Client: The target is an HTH dtxR-type domain-containing protein from the Terrabacteria group. Where does my 86-residue minibinder sit on it?

Target: MEMEKKLTESIEDYIETIYLDFSQDNRGVRITDLAQAMGVSKASANDAVKKLKSLGYVEHERYGQIYLTDSGEAMGIKIYEKHCIITKFLNQVLDVSPKVAENDACCIEHIISDETFEKMKAYLKDNE

Starting binder: SEEEIREIAEILEELMREGVFDADEALKLVEERFGVKLDAVEMYIAMPPYRRMRKRNPKAKSASPSVLYGFARQVMKVVEKARRNQ

Consultant: On a mostly helical site. Binder helix 3 runs from a patch around target Y80, C84 and P98, past acidic E102, E16 and D13, to M38 and G39. Helix 4 lies against target D21, D25, R27, D33 and A37. All the structures and binding effects here come from computation, not measurement.

Client: What does Y44R+R51V+F71R do as a first step?

Consultant: Computed binding goes down sharply, and no reliable complex emerges. Binder Y44 originally rests on target P98, K99 and E102, R51 pairs with target E102, and F71 covers target D21 and A37. Losing two rings and a salt bridge may be too much, but their effects cannot be separated.

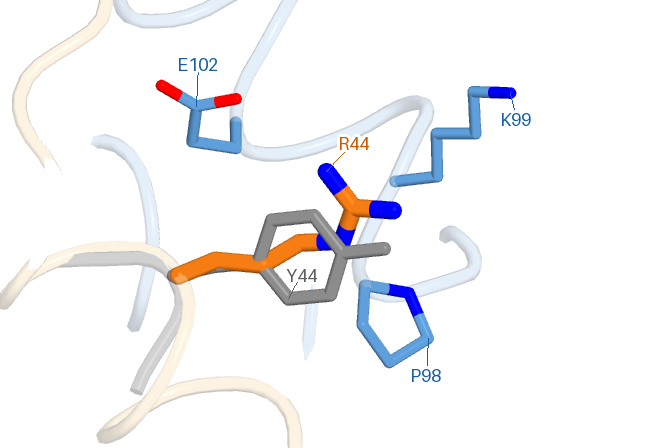
Y44R beside target P98, K99 and E102, with the old side chain gray, the new one orange and target residues blue. Here and below, any dashes link polar atoms that lie close in one sampled model; the description keeps to bonds found in a majority of the models.

Client: And P49I+R56L+S66I?

Consultant: Computed binding falls a long way. Binder I49 trades target L20 for A37, L56 stays against target G39, and I66 replaces a hydrogen bond to target R27 with packing against F22 and D33. These greasier side chains may suit such polar surroundings poorly.

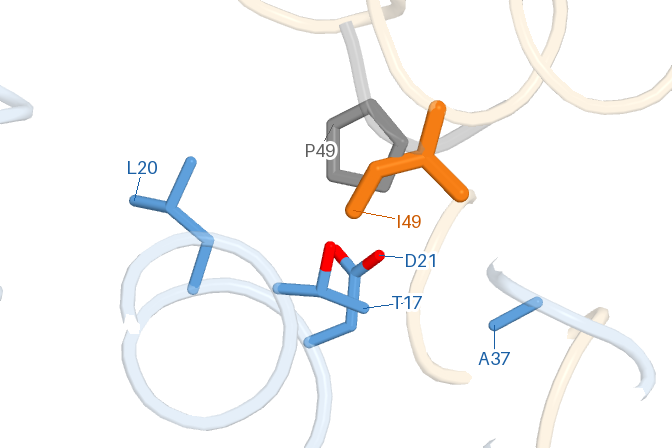
P49I with target T17, L20, D21 and A37.

Client: What about S66T+G70N+Q74D?

Consultant: Computed binding holds about level. Binder N70 gains a hydrogen bond to the target D21 backbone, but T66 loses the bond to target R27. D74 gives up bonds to target L20 and Q24 and brings negative charge near D21. Gains and losses may cancel, and the start remains the incumbent, our best design so far.

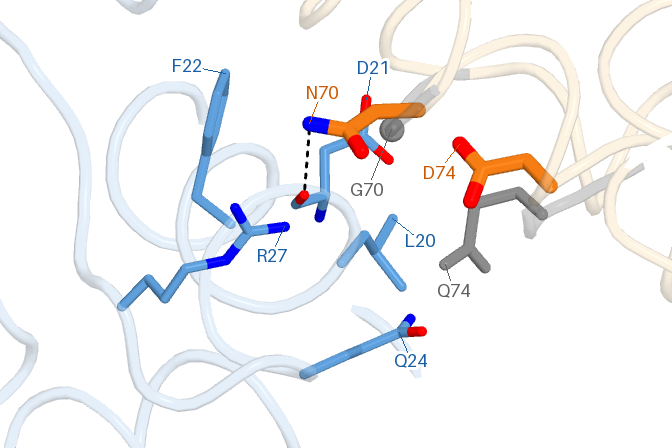
Q74D and G70N with target L20, D21, F22, Q24 and R27.

Client: How does I45F+P48D+R52V fare?

Consultant: Computed binding drops steeply, with no dependable placement of the binder. In the incumbent, I45 nestles among target Y80, C84, T87 and K88, P48 touches target H83, and R52 forms salt bridges with target D13 and E16. Removing a positive charge and adding a negative one plausibly conflicts with that acidic patch.

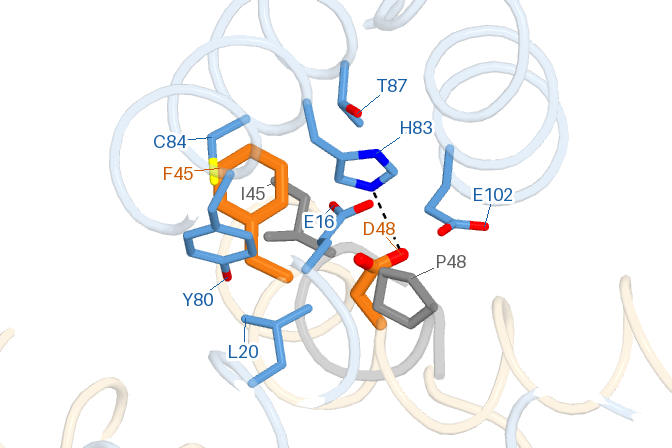
I45F and P48D with target E16, Y80, H83, C84, T87 and E102.

Client: What happens with M53Q+N57Y+A63E?

Consultant: There is a large fall in computed binding. Binder Q53 still meets target A37, Y57 adds target Q36 to its G39 contact, and E63 only grazes Q36. The cost may be indirect, since binder R52 loses its hold on target T17 and M38.

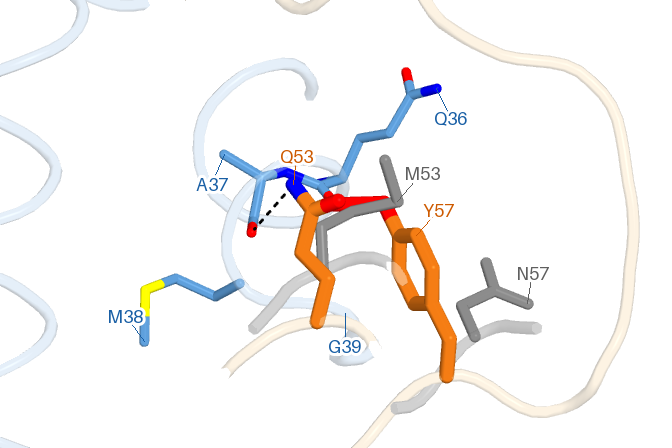
M53Q and N57Y with target Q36, A37, M38 and G39.

Client: And G70L alone?

Consultant: Computed binding goes down. Leucine presses against target D21, which glycine hardly reaches, but binder S66 switches its hydrogen bond from target R27 to D33, and binder V67 leaves target A37. The added bulk seems to displace its neighbours.

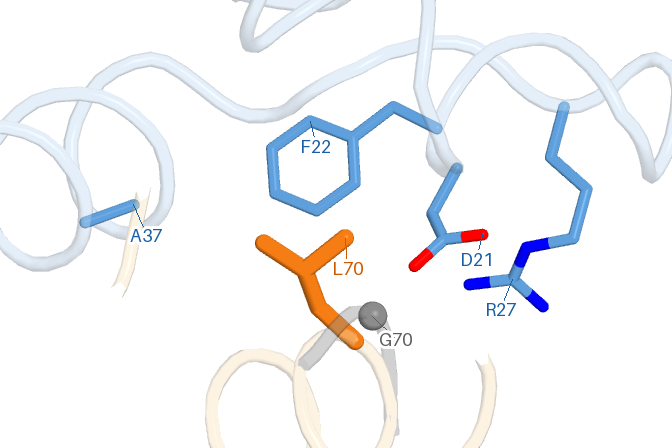
G70L with target D21, F22, R27 and A37.

Client: What comes of E10R+K55R+R56N?

Consultant: Computed binding goes up greatly, making this the incumbent. Binder N56 keeps the contact with target G39 and adds a hydrogen bond to the M38 backbone, a job that suits a short amide. Binder M53 also reaches target M38, and binder S66 gains a backbone bond to target R27. Neither R10 nor R55 touches the target steadily, so N56 is the likeliest contributor, though this step does not isolate it. All three changes carry forward.

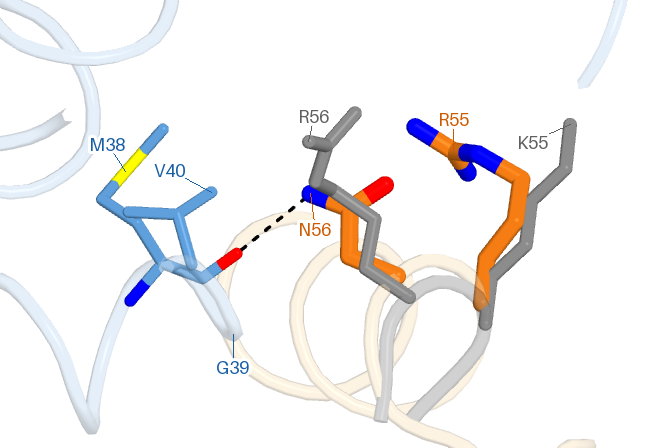
R56N and K55R with target M38, G39 and V40.

Client: On that design, what does A63S+S64T+Y69F do?

Consultant: It sends computed binding far down. Binder S63 and T64 both add hydrogen bonds to target Q36, while F69 loses tyrosine's faint contact with target D25 and R27. Backbone bonds to target Y80 and R27 disappear elsewhere, but the contacts do not readily explain so large a fall.

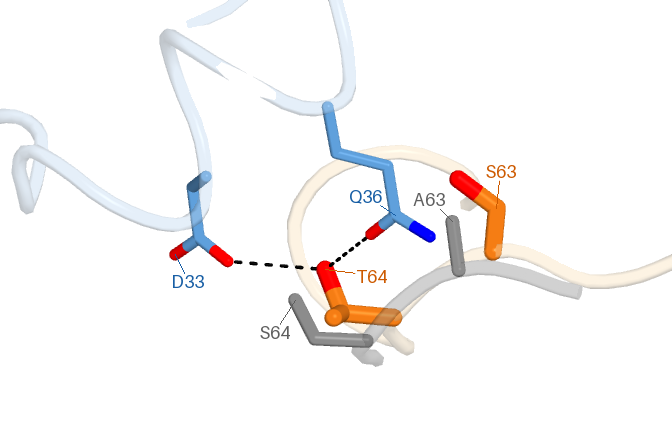
S64T and A63S with target D33 and Q36.

Client: And D39N?

Consultant: Computed binding is essentially unchanged. This binder loop position has no lasting target contact with or without its charge, and the incumbent keeps D39.

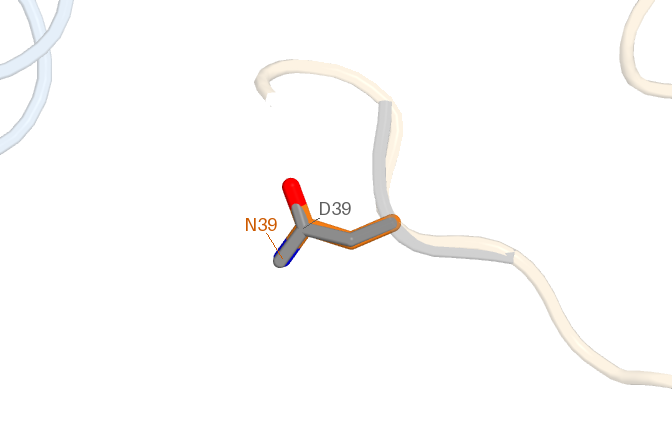
D39N, with no target residue near enough to draw.

Client: How about V67S?

Consultant: Computed binding goes down heavily. Binder V67 sits against target D33 and A37, whereas serine merely brushes D21, and neighbouring binder S66 loses its bonds to target R27. Valine's branched, nonpolar side chain probably seats this end of helix 4.

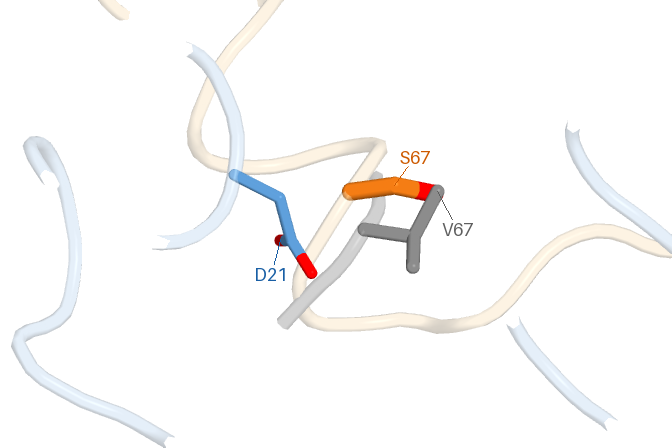
V67S near target D21, with the old binder laid onto the new pose.

Client: What follows from I45S+N56Y+A63R?

Consultant: A steep drop in computed binding, and no trustworthy pose. Serine removes the bulk that binder I45 sets against target Y80, C84, T87 and K88, while tyrosine replaces the amide bonded to target M38. Either could matter, as could an arginine where binder A63 skims target Q36.

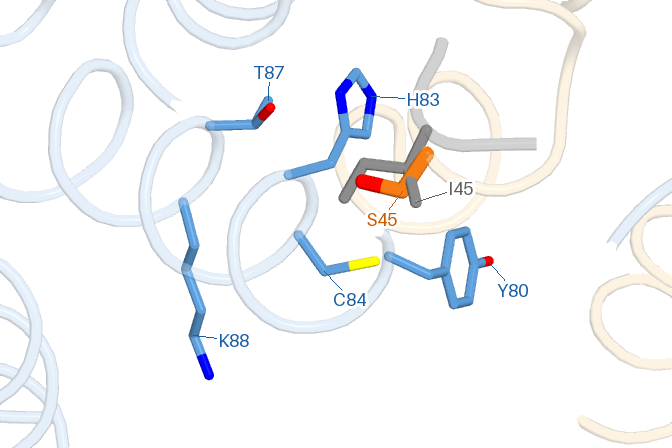
I45S with target Y80, H83, C84, T87 and K88.

Client: And Y44Q+I45A+R51Q?

Consultant: Computed binding ends up far lower. Binder Q44 keeps tyrosine's partners, but A45 retains only the backbone bond to target Y80, and Q51 loses the links to target E102 and N103. Alanine looks too small for isoleucine's patch, although the blame may be shared.

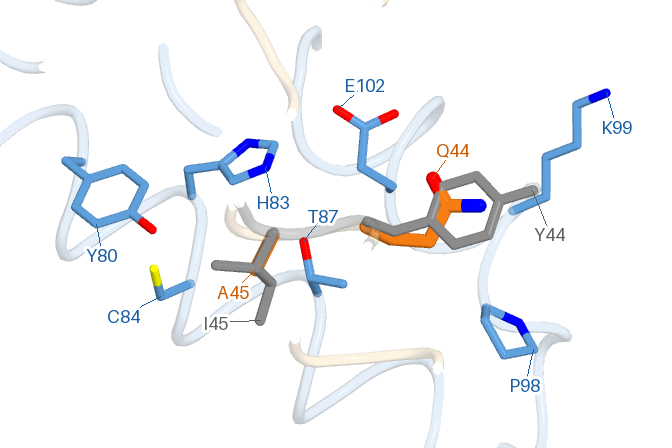
I45A and Y44Q with target Y80, C84, T87, P98, K99 and E102.

Client: What does I45Y do by itself?

Consultant: It lowers computed binding. Tyrosine still lies against target C84 and T87 but no longer packs with Y80 or K88, and the salt bridge from binder E42 to target K88 breaks. The patch appears to prefer isoleucine's shape to a larger, flat ring.

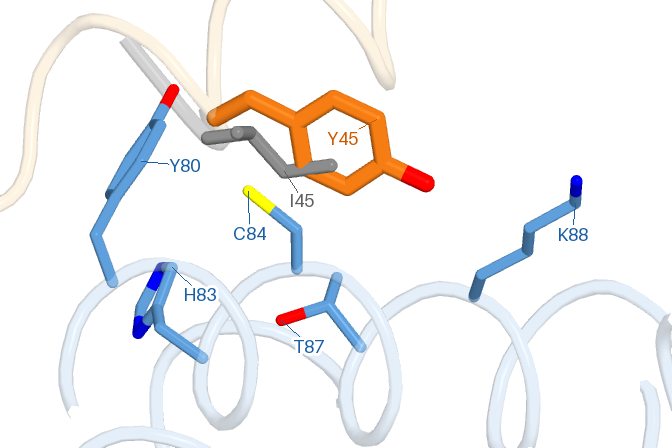
I45Y with target Y80, H83, C84, T87 and K88.

Client: And Y44T?

Consultant: Computed binding declines. Threonine keeps target P98 and E102 but misses K99, probably because it lacks the reach of the ring.

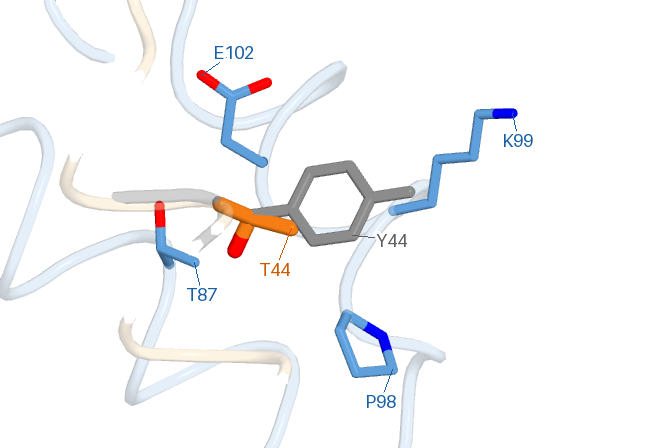
Y44T with target T87, P98, K99 and E102.

Client: What about Y44H?

Consultant: Computed binding goes down here too. Histidine touches target P98, K99 and E102 just as tyrosine does, though binder M53 slips off target M38. Keeping the same partners is apparently not enough, and tyrosine's broader ring may cover them better.

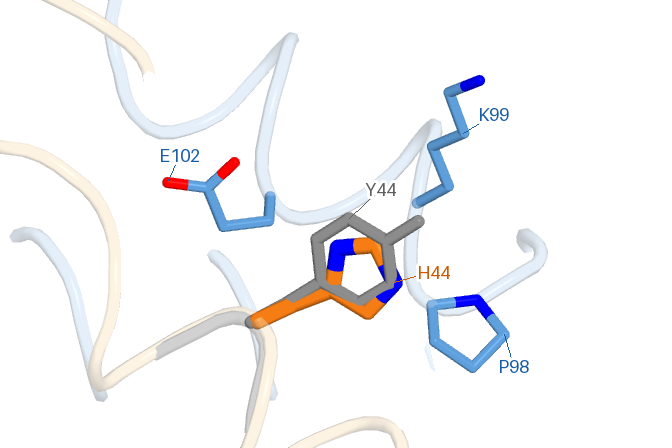
Y44H with target P98, K99 and E102.

Client: How does R10E+S66N+R73K compare?

Consultant: Computed binding stays about the same, and the incumbent stands. Binder N66 bonds to target D33 in place of R27, and K73 preserves the salt bridge to target D25. Binder position 10 still has no steady contact, and reverting it here suggests that E10R contributes little to the earlier gain.

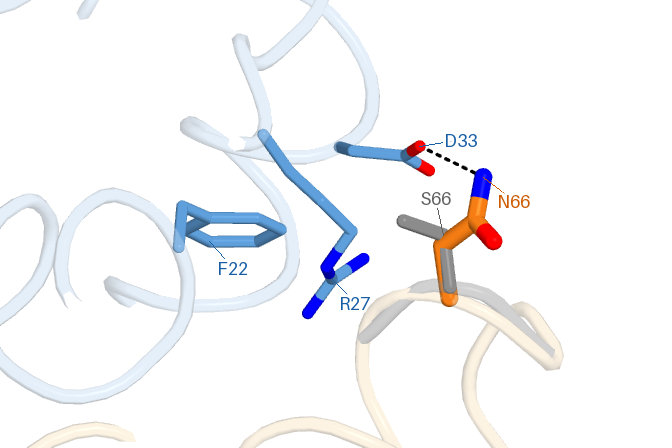
S66N with target F22, R27 and D33.

Client: And D22T+A40G+G70M?

Consultant: Computed binding falls markedly. Binder T22 loses the salt bridge to target K99, and G40 gives up most of alanine's contact with target P98. M70 leans on target D21 as leucine does, so crowding may add to those losses.

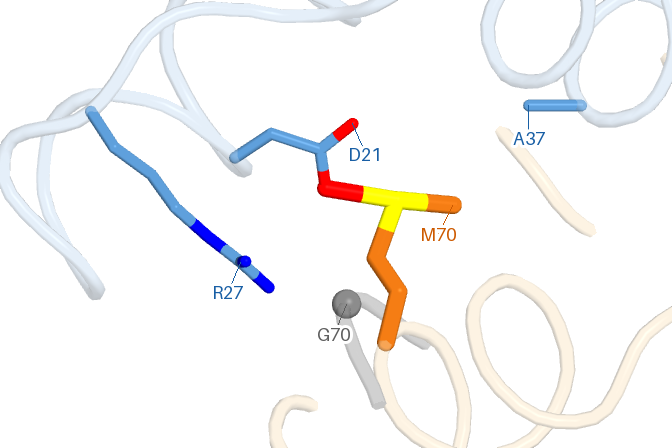
G70M with target D21, R27 and A37.

Client: What does P48H do?

Consultant: Computed binding goes up, and this becomes the incumbent. Histidine keeps proline's contact with target H83, reaches C106, and hydrogen-bonds to E16 and E102. Its ring nitrogens can donate hydrogen bonds to acids, which proline cannot do, and that plausibly explains the gain. Binder R55 also now engages target E102 and N103.

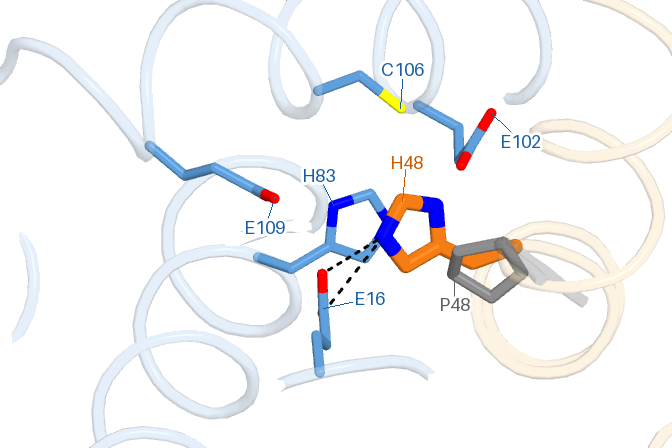
P48H with target E16, H83, E102, C106 and E109.

Client: And R51G on that background?

Consultant: Computed binding hardly moves, so the incumbent keeps R51. Glycine loses the salt bridge to target E102 and the hydrogen bond to N103, and binder R55 loses the same pair. The contacts leave this tolerance unexplained, unless binder H48 already satisfies target E102.

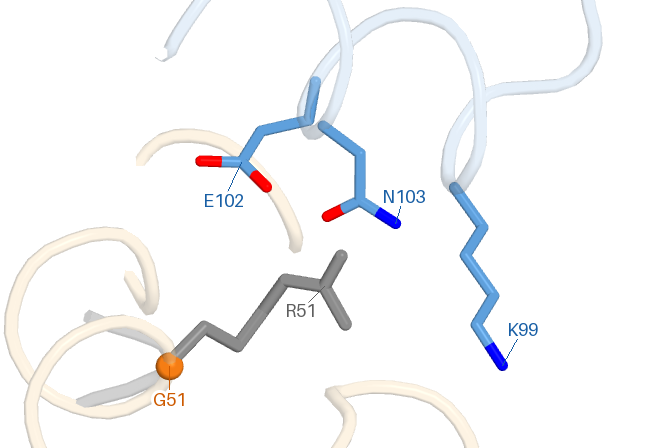
R51G with target K99, E102 and N103.

Client: Which design is best overall?

Consultant: The one carrying E10R+P48H+K55R+R56N. Its computed binding is far above that of the start, and its interface is predicted with confidence.

Final binder: SEEEIREIARILEELMREGVFDADEALKLVEERFGVKLDAVEMYIAMHPYRRMRRNNPKAKSASPSVLYGFARQVMKVVEKARRNQ

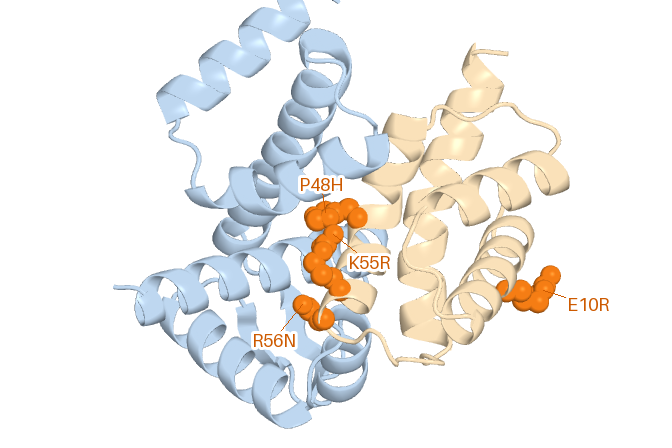
The whole final complex, with the target pale blue, the binder pale orange and side chains that differ from the start as orange spheres.

Client: So what does this target want from a binder?

Consultant: The predictions favor well-fitted packing at three binder positions: tyrosine at 44 across target P98, K99 and E102, isoleucine at 45 against target Y80, C84, T87 and K88, and valine at 67 on target D33 and A37. They also favor histidine at 48, bridging target E16 and E102. Single changes support each of these.

Combined changes give weaker support for a short amide at binder 56, bonded to the target M38 backbone, and for arginine at 52, facing target D13 and E16. Binder position 39 looks tolerant, as does 51 once H48 is present, and asparagine at 66 together with lysine at 73 seems acceptable.

The predictions argue against shrinking binder 44, 45 or 67, putting an aromatic ring at 45, or placing a bulky nonpolar side chain at 70. Extra hydrogen bonds alone, such as those to target Q36, are no assurance of better computed binding.